# A minibinder against Natterin-3, replacement by replacement

We began with a helical minibinder of 88 residues, modelled against Natterin-3 from Lygus hesperus, or possibly one domain of it. Nothing was measured experimentally; every structure and binding effect here is a computational prediction.

The target sequence: MDSMPPILNIIRSQRANVYGPYEWVPSNGSIPENAVAAGVDSDSVTLYAGRAVHDGSILPAKIKDRAYVSFDGQEFIKSNFEVLVSNDTSWKYTDSNTGIPDGALQVGTTKEGTPLYMGRAMHSGSKTPGKILSDGCLYIPYGNAEHVHCSYEILVLNKLNE

The starting binder: DEEEEEELERLFERLERLVEEFLRSGGGMSDERLKELLEVGKAFIEALEKFENPEEFERKHSDGPIEFYYMVVNRVERELERRERERQ

Folding the sequences together gives this model.
């Protein structure tokens, strides 16, 4: 069929957003200046907002020592990832009934091209970020598994005026 | 073919070393090194896109998703463009 994964075309098209209010910084362990804090693990270590490639998708990721993503009931660890850098983000409460608010930042995309957003919720003493799927629920990676929260905070870009 | 795969592997090994340097430096590589990374990265991407089975190449030769290198190459290109504008 196609010789190149569809995600490569998506990566190329996202280059056009290089000068916006946020930036994706490649890393294999380092946390860049102005990395967006997304939570705190149960050991009091700060967790950062990120994303990583998994099976042809760009998945929202919990960034600690490495990137942690959830998929198909499991947690996966990635040594290569991108960290979100911005001074213009915040978190807004929402749920599966209310849906995705205006200003929500598209953090990832499925291999089919469906946008993925980042949310966060408390789980086992950790405020942990993860991916929001089309059912409106947040799926977070924790303890080698994928955990579901249908009420959560979602990552948004701040409105510039006001 | 086998000769094509060997060239792709050579390009990838060079790219891996340059990307490791880029990541370790926190983006602080010289213009000369960034230009080398960009040249090697574009050559690798072009060769991989022509390769018969890029998924098999990834499985055999890369520790993780090859798409990460595309992300790095895009970032390096943006950084060189930014530096060029600042010199003008």
């Amino acid at each position: 069929m196609d010789s190149m994964p569809p995600i490569l075309n998506i990566i190329r098209s996202q280059r056009a957003n290089v000068y916006g209010p946020y930036e994706w910084v490649p890393s294999n362990g380092s946390i860049p200046e102005n990395a967006v804090a997304a939570g705190v693990d149960s050991d009091s270590v700060t967790l950062y907002a990120g994303r990583a490639v998994h099976d042809g998708s760009i998945l929202p990721a919990k960034i600690k020592d490495r990137a942690y993503v959830s998929f198909d009931g499991q947690e996966f660890i990635k040594s290569n990832f991108e960290v979100l850098v911005s001074n213009d983000t915040s978190w807004k409460y929402t749920d599966s009934n209310t849906g995705i608010p205006d200003g929500a930042l598209q953090v990832g995309t499925t291999k089919e091209g469906t946008p993925l957003y980042m949310g966060r919720a408390m789980h086992s003493g950790s405020k942990t970020p993860g991916k929001i799927l089309s059912d409106g629920c947040l799926y977070i990676p924790y303890g080698n598994a994928e955990h579901v929260h249908c009420s959560y905070e979602i990552l948004v870009l701040n409105k510039l005026n006001e | 073919d086998e000769e094509e795969e060997e060239e792709l592997e050579r390009l990838f090994e060079r790219l891996e070393r340059l990307v490791e340097e880029f990541l370790r430096s926190g983006g602080g590589m010289s213009d000369e090194r960034l230009k080398e990374l960009l040249e090697v990265g574009k050559a690798f991407i072009e060769a991989l896109e022509k390769f018969e089975n890029p998924e098999e190449f990834e499985r055999k030769h890369s520790d993780g998703p090859i798409e990460f290198y595309y992300m790095v190459v895009n970032r390096v290109e943006r950084e060189l463009e930014r530096r060029e504008r600042e010199r003008q």

The binder's fourth helix made most of the contact. Its Glu67, Tyr70 and Met71 lay against a hydrophobic patch formed by target Ile7, Leu8, Ile11 and Val53. Binder Leu23, Phe68 and Val72 gathered around target Pro26, while charged residues further along the fourth helix reached target Glu23 and Arg15. Each variant was built on the best design so far, which we'll call the template.

## Glu67Ser

The Glu67Ser variant was predicted to bind far less avidly than the template. In the fourth helix, the glutamate had touched target Ile7, Leu8, Ile11 and Val53. Serine reached only Ile10, and the binder shifted, suggesting that so short a side chain could not fill this space.

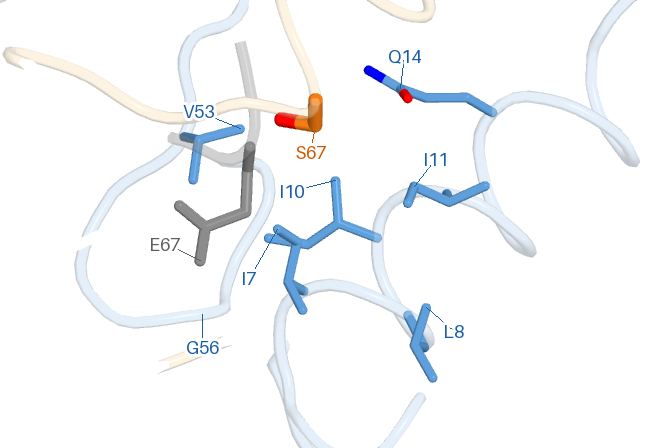
Glu67Ser near target Ile7, Leu8, Ile11 and Val53, with the old side chain gray, the new one orange and target residues blue. In every panel, a dashed line is a polar contact in that particular model; the text follows the consensus of the predictions, so the two can differ.

## Arg75Ser

For Arg75Ser, predicted affinity fell sharply. This fourth-helix arginine had formed a salt bridge with target Glu23 and leaned on Pro26. Serine cannot make that bridge, but the variant could not be placed reliably on the target, so the cause remained uncertain.

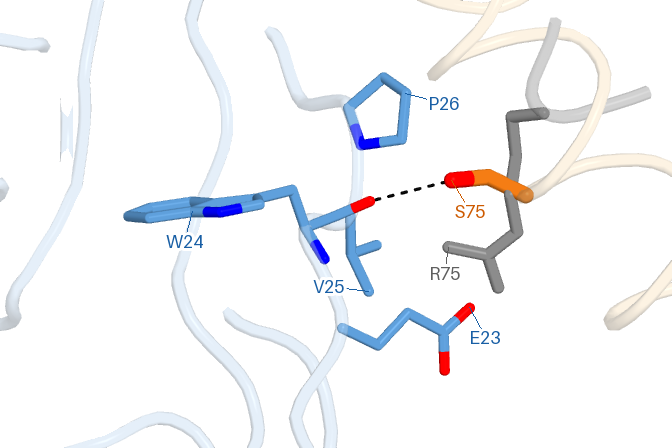
Arg75Ser beside target Glu23, Trp24 and Pro26.

## Glu81Leu

Following Glu81Leu, the binder was expected to bind more strongly. Late in the fourth helix, a salt bridge to target Arg15 gave way to nonpolar contact with Val18. Binder Arg82 also met target Tyr19, though Arg85 lost its hydrogen bond there. Covering valine was plausibly worth more than an ion pair competing with water. This became the template.

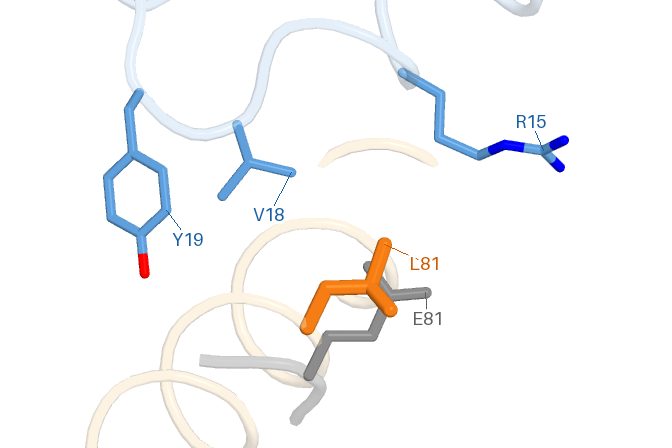
Glu81Leu with target Arg15, Val18 and Tyr19.

## Glu77Tyr

The Glu77Tyr variant was modelled as binding far less avidly than the template. One helical turn before Leu81, tyrosine still touched target Arg15 but could not keep the glutamate's salt bridge. Binder Asn74 also lost its hydrogen bond to the backbone of target Ile11. With Glu81 gone, Arg15 may have needed this remaining acidic partner.

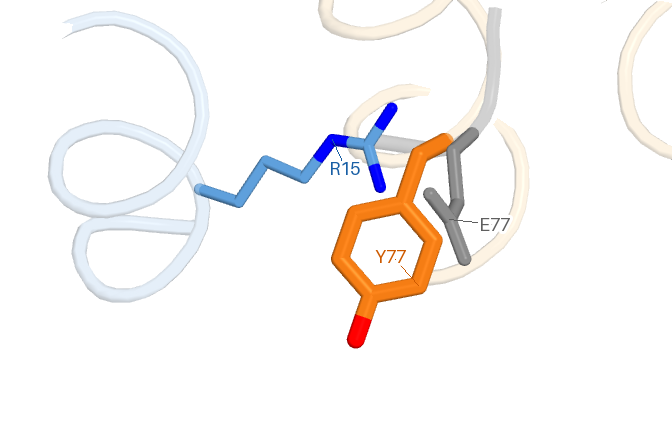
Glu77Tyr beside target Arg15.

## Glu67Val and Tyr70Met

With Glu67Val and Tyr70Met together, computed affinity dropped steeply. Both fourth-helix positions lost target Leu8: valine touched Ile7, Ile10 and Val53, and methionine kept only Ile11. The binder moved, bringing its second helix against Leu8 and Ile11. We could not assign the loss to either replacement from this pair.

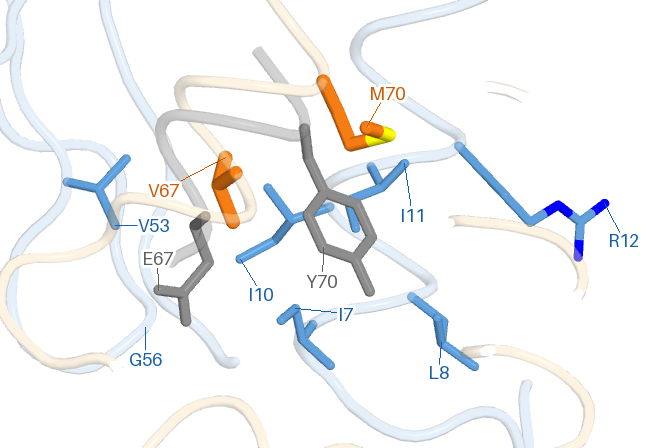
Glu67Val and Tyr70Met around target Ile7, Leu8, Ile10, Ile11 and Val53.

## Tyr70Met

Following Tyr70Met alone, the binder was predicted to bind much more weakly. Tyrosine had spanned target Leu8 and Ile11, whereas methionine again held only Ile11. A flexible chain seemed a poor substitute for the broad, flat ring.

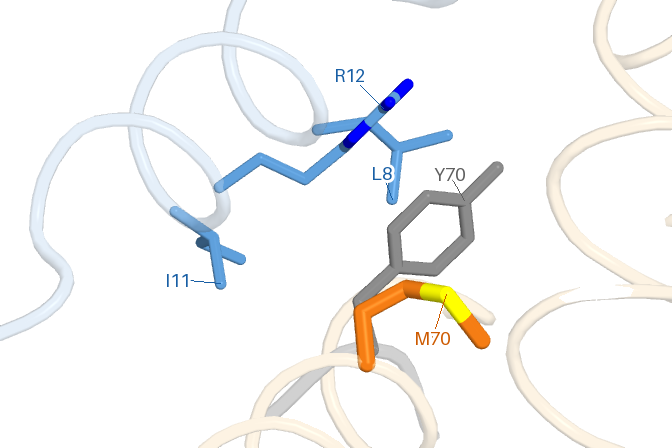
Tyr70Met facing target Leu8, Ile11 and Arg12.

## Glu67Leu and Arg78Lys

The variant with Glu67Leu and Arg78Lys was expected to bind far less avidly than the template. Leucine exchanged target Leu8 for Ile11, while lysine, further along the same helix, lost the arginine's contact with target Arg15. The binder also shifted, and either replacement could have been responsible.

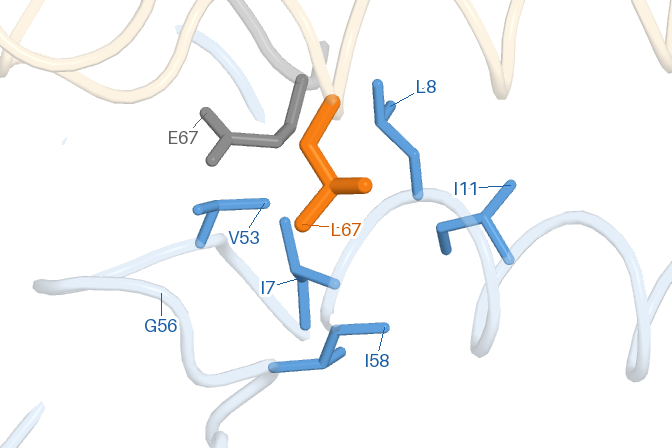
Glu67Leu among target Ile7, Leu8, Ile11 and Val53.

## Tyr70Trp

For Tyr70Trp, modelled affinity fell. Tryptophan touched target Ile11 and Arg15 and hydrogen-bonded to the Ile11 backbone, but it gave up Leu8. The binder was displaced, and its Met71 and Asn74 lost their contacts with Ile11. The larger ring apparently disturbed more than it added.

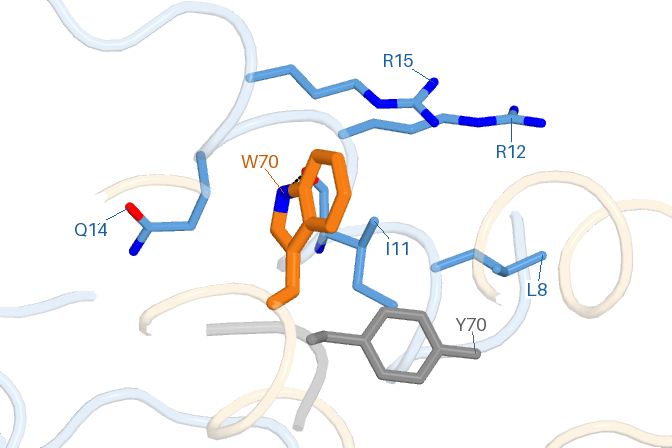
Tyr70Trp near target Leu8, Ile11 and Arg15.

## Glu20Ala and Tyr70Leu

Following Glu20Ala and Tyr70Leu, predicted binding was much weaker. Alanine removed a hydrogen bond from the first helix to target Asn28, and leucine kept target Ile11 but not Leu8. We could not separate these effects, although every replacement of Tyr70 had now lost Leu8.

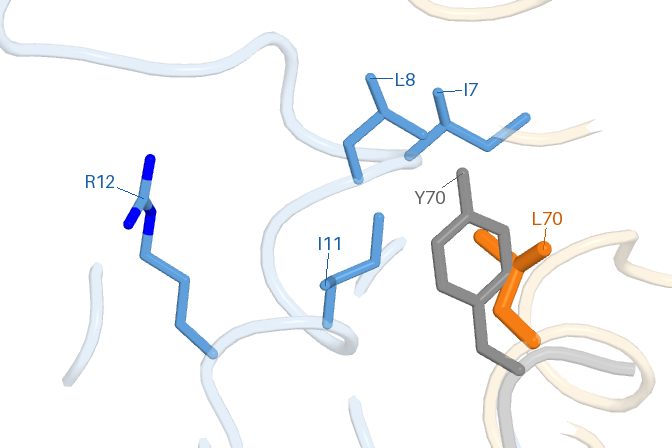
Tyr70Leu near target Ile7, Leu8 and Ile11.

## Arg75Ser on the Leu81 template

This time, the Arg75Ser variant was predicted to bind more avidly than the template. Serine gave up the bridge to target Glu23 but stayed against Pro26. Elsewhere, binder Leu48 and Pro54 gained target Met4, and Glu67 gained Ile11. A smaller residue may have let the binder settle differently. Only Glu81Leu distinguished this from the earlier attempt, so the effect may depend on context, though that earlier model was doubtful. We carried Ser75 forward.

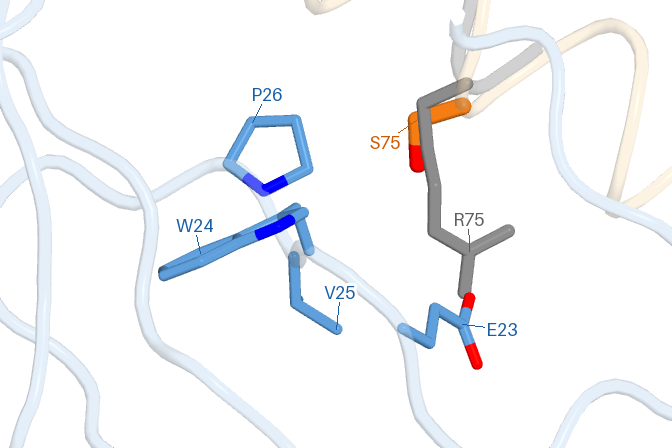
Arg75Ser with target Glu23, Trp24 and Pro26.

## Pro65Glu and Arg85Ala

With Pro65Glu and Arg85Ala, predicted affinity rose. At the start of the fourth helix, glutamate gave up the proline's contact with target Val53; at the far end, alanine still touched target Tyr19. Binder Asp63, in the preceding loop, now met target His54 and hydrogen-bonded to the backbone of Asp55. Removing proline may have freed that loop, but neither replacement was tested alone. Both entered the template.

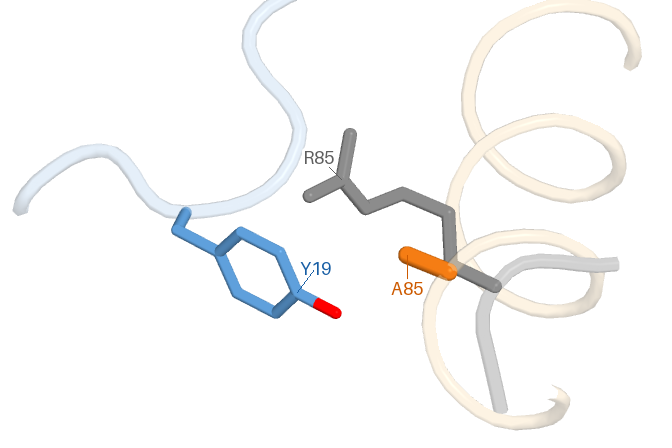
Arg85Ala beside target Tyr19.

## Glu67Ile

Following Glu67Ile, the binder was modelled as binding far more weakly. Isoleucine reached target Ile10, Gly56 and Ile58 but abandoned Leu8 and Ile11. The binder shifted, and its second helix lost target Arg12. A branched hydrophobic residue might seem ideal for this patch, yet it appeared to favor a poorer arrangement.

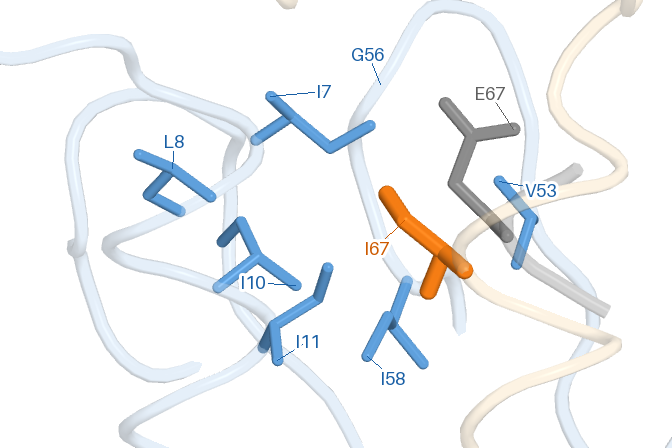
Glu67Ile among target Ile7, Ile10, Val53, Gly56 and Ile58.

## Val19Ala

The Val19Ala variant was expected to bind about as well as the template. Neither side chain held a lasting contact with the target from this first-helix position, and the small changes around target Ser27 and Asn28 brought no net benefit. Valine stayed.

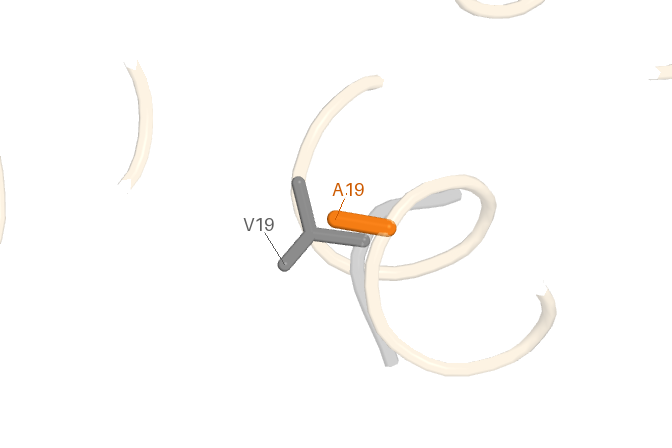
Val19Ala, with no target residue close enough to draw.

## Glu13Asp and Arg59Lys

For Glu13Asp with Arg59Lys, computed affinity stayed level. These positions, in the first and third helices, did not engage the target before or after, and both kept their charge. The template was unchanged.

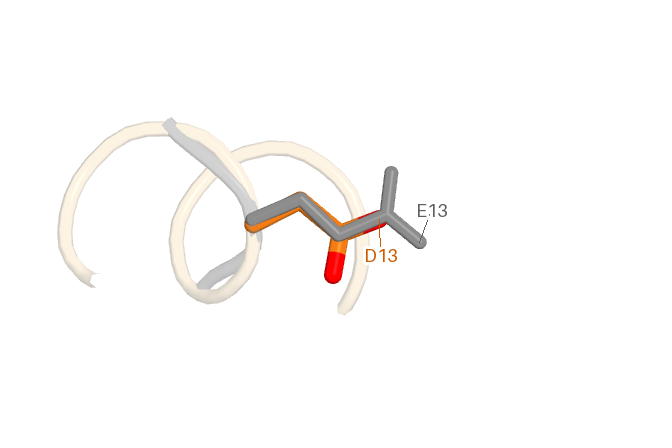
Glu13Asp, with no target residue near enough to show.

## Lys42Met and Glu55Leu

Following Lys42Met and Glu55Leu, predicted binding was about as strong as before. Methionine in the second helix only grazed target Arg12, which lysine had not engaged. In the third helix, leucine removed a negative charge near target Asp2 and made a backbone hydrogen bond to it, but lost Pro5. The pair was not kept.

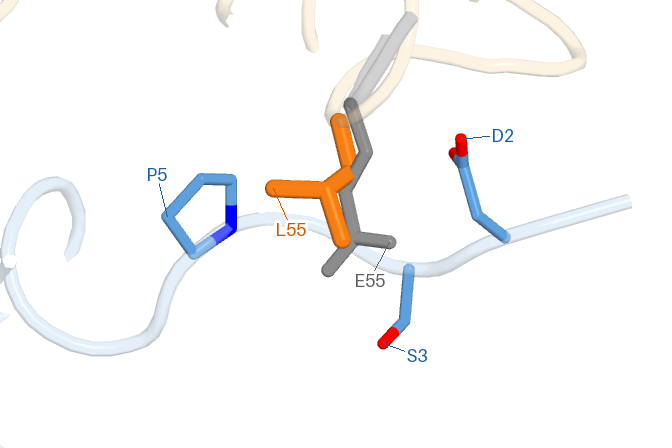
Glu55Leu near target Asp2, Ser3 and Pro5.

## Glu13Asp

The Glu13Asp variant was predicted to bind about as well as the template. The shorter acid likewise stayed clear of the target, and although binder Ile45 lost target Arg12, that seemed to cost little. Glutamate remained.

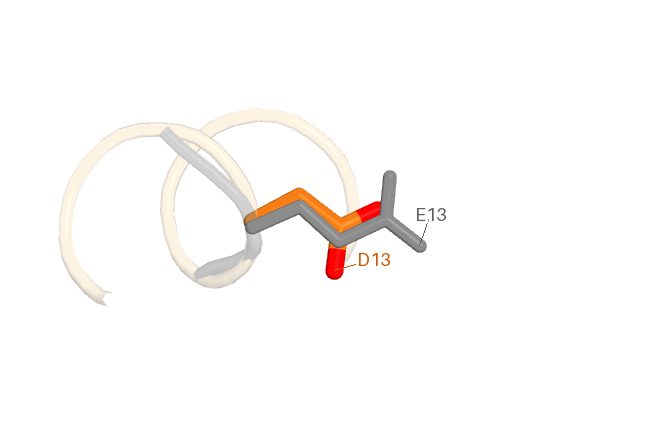
Glu13Asp, without any target residue within drawing range.

## Glu67Val

For Glu67Val alone, predicted affinity fell. Valine kept target Ile7, Leu8 and Val53 but lost Ile11, and the second helix lost contacts with target Arg12. Taken with the other replacements here, this suggested that glutamate's long, unbranched shape mattered, though the contacts did not reveal a role for its charge.

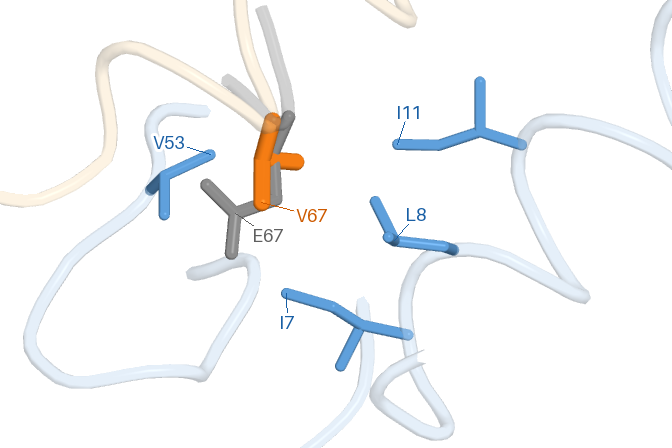
Glu67Val against target Ile7, Leu8, Ile11 and Val53.

## Glu55Leu and Arg59Lys

Following Glu55Leu and Arg59Lys, both in the third helix, the binder was expected to bind about as strongly as before. Leucine again removed the like charge near target Asp2 and gained the backbone hydrogen bond, this time keeping Pro5, while lysine stayed off the target. The target's chain end may be too flexible to reward such contacts. Neither replacement was kept.

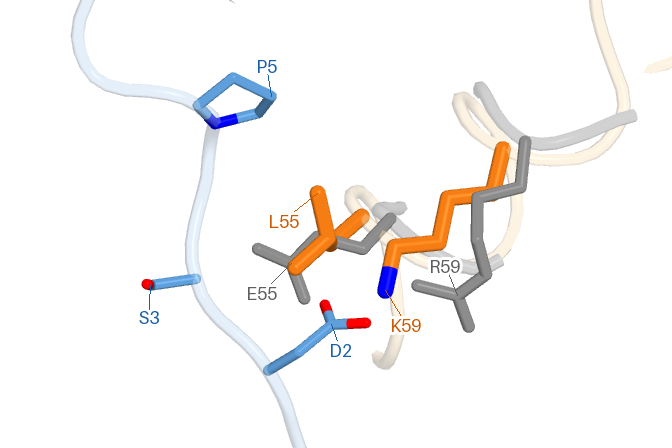
Glu55Leu and Arg59Lys, with target Asp2, Ser3 and Pro5.

## What this target wants from a binder

The best design combined Glu81Leu, Arg75Ser, Pro65Glu and Arg85Ala. It was predicted to bind far better than the starting design, with a confidently modelled interface.

Its sequence: DEEEEEELERLFERLERLVEEFLRSGGGMSDERLKELLEVGKAFIEALEKFENPEEFERKHSDGEIEFYYMVVNSVERELLRREAERQ

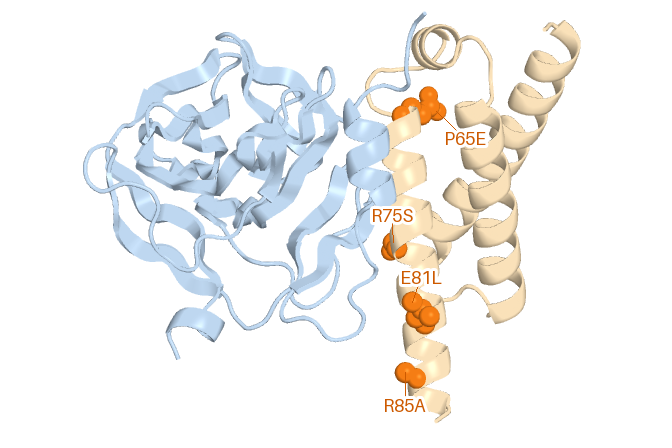
The final complex, with the target pale blue, the binder pale orange and side chains that differ from the start as orange spheres.

The predictions favored a fourth helix fitted closely to target Ile7, Leu8, Ile11 and Val53, with a long glutamate at binder position 67 and a tyrosine at 70 spanning Leu8 and Ile11. Nonpolar Leu23, Phe68, Met71 and Val72 completed the binder's central contact, though none was varied.

Further along, they favored glutamate over tyrosine at 77, leucine at 81 against target Val18 and, with that leucine present, a small serine at 75. In the final model, binder Arg78 and Arg82 paired with target Glu23 in place of Arg75. Glu65 and Ala85 were favored together, with binder Asp63 reaching target His54, Asp55 and Lys78.

The predictions argued against shortening or branching position 67 and against exchanging Tyr70, even for a larger ring. Replacements away from the interface, or beside target Asp2, made little predicted difference.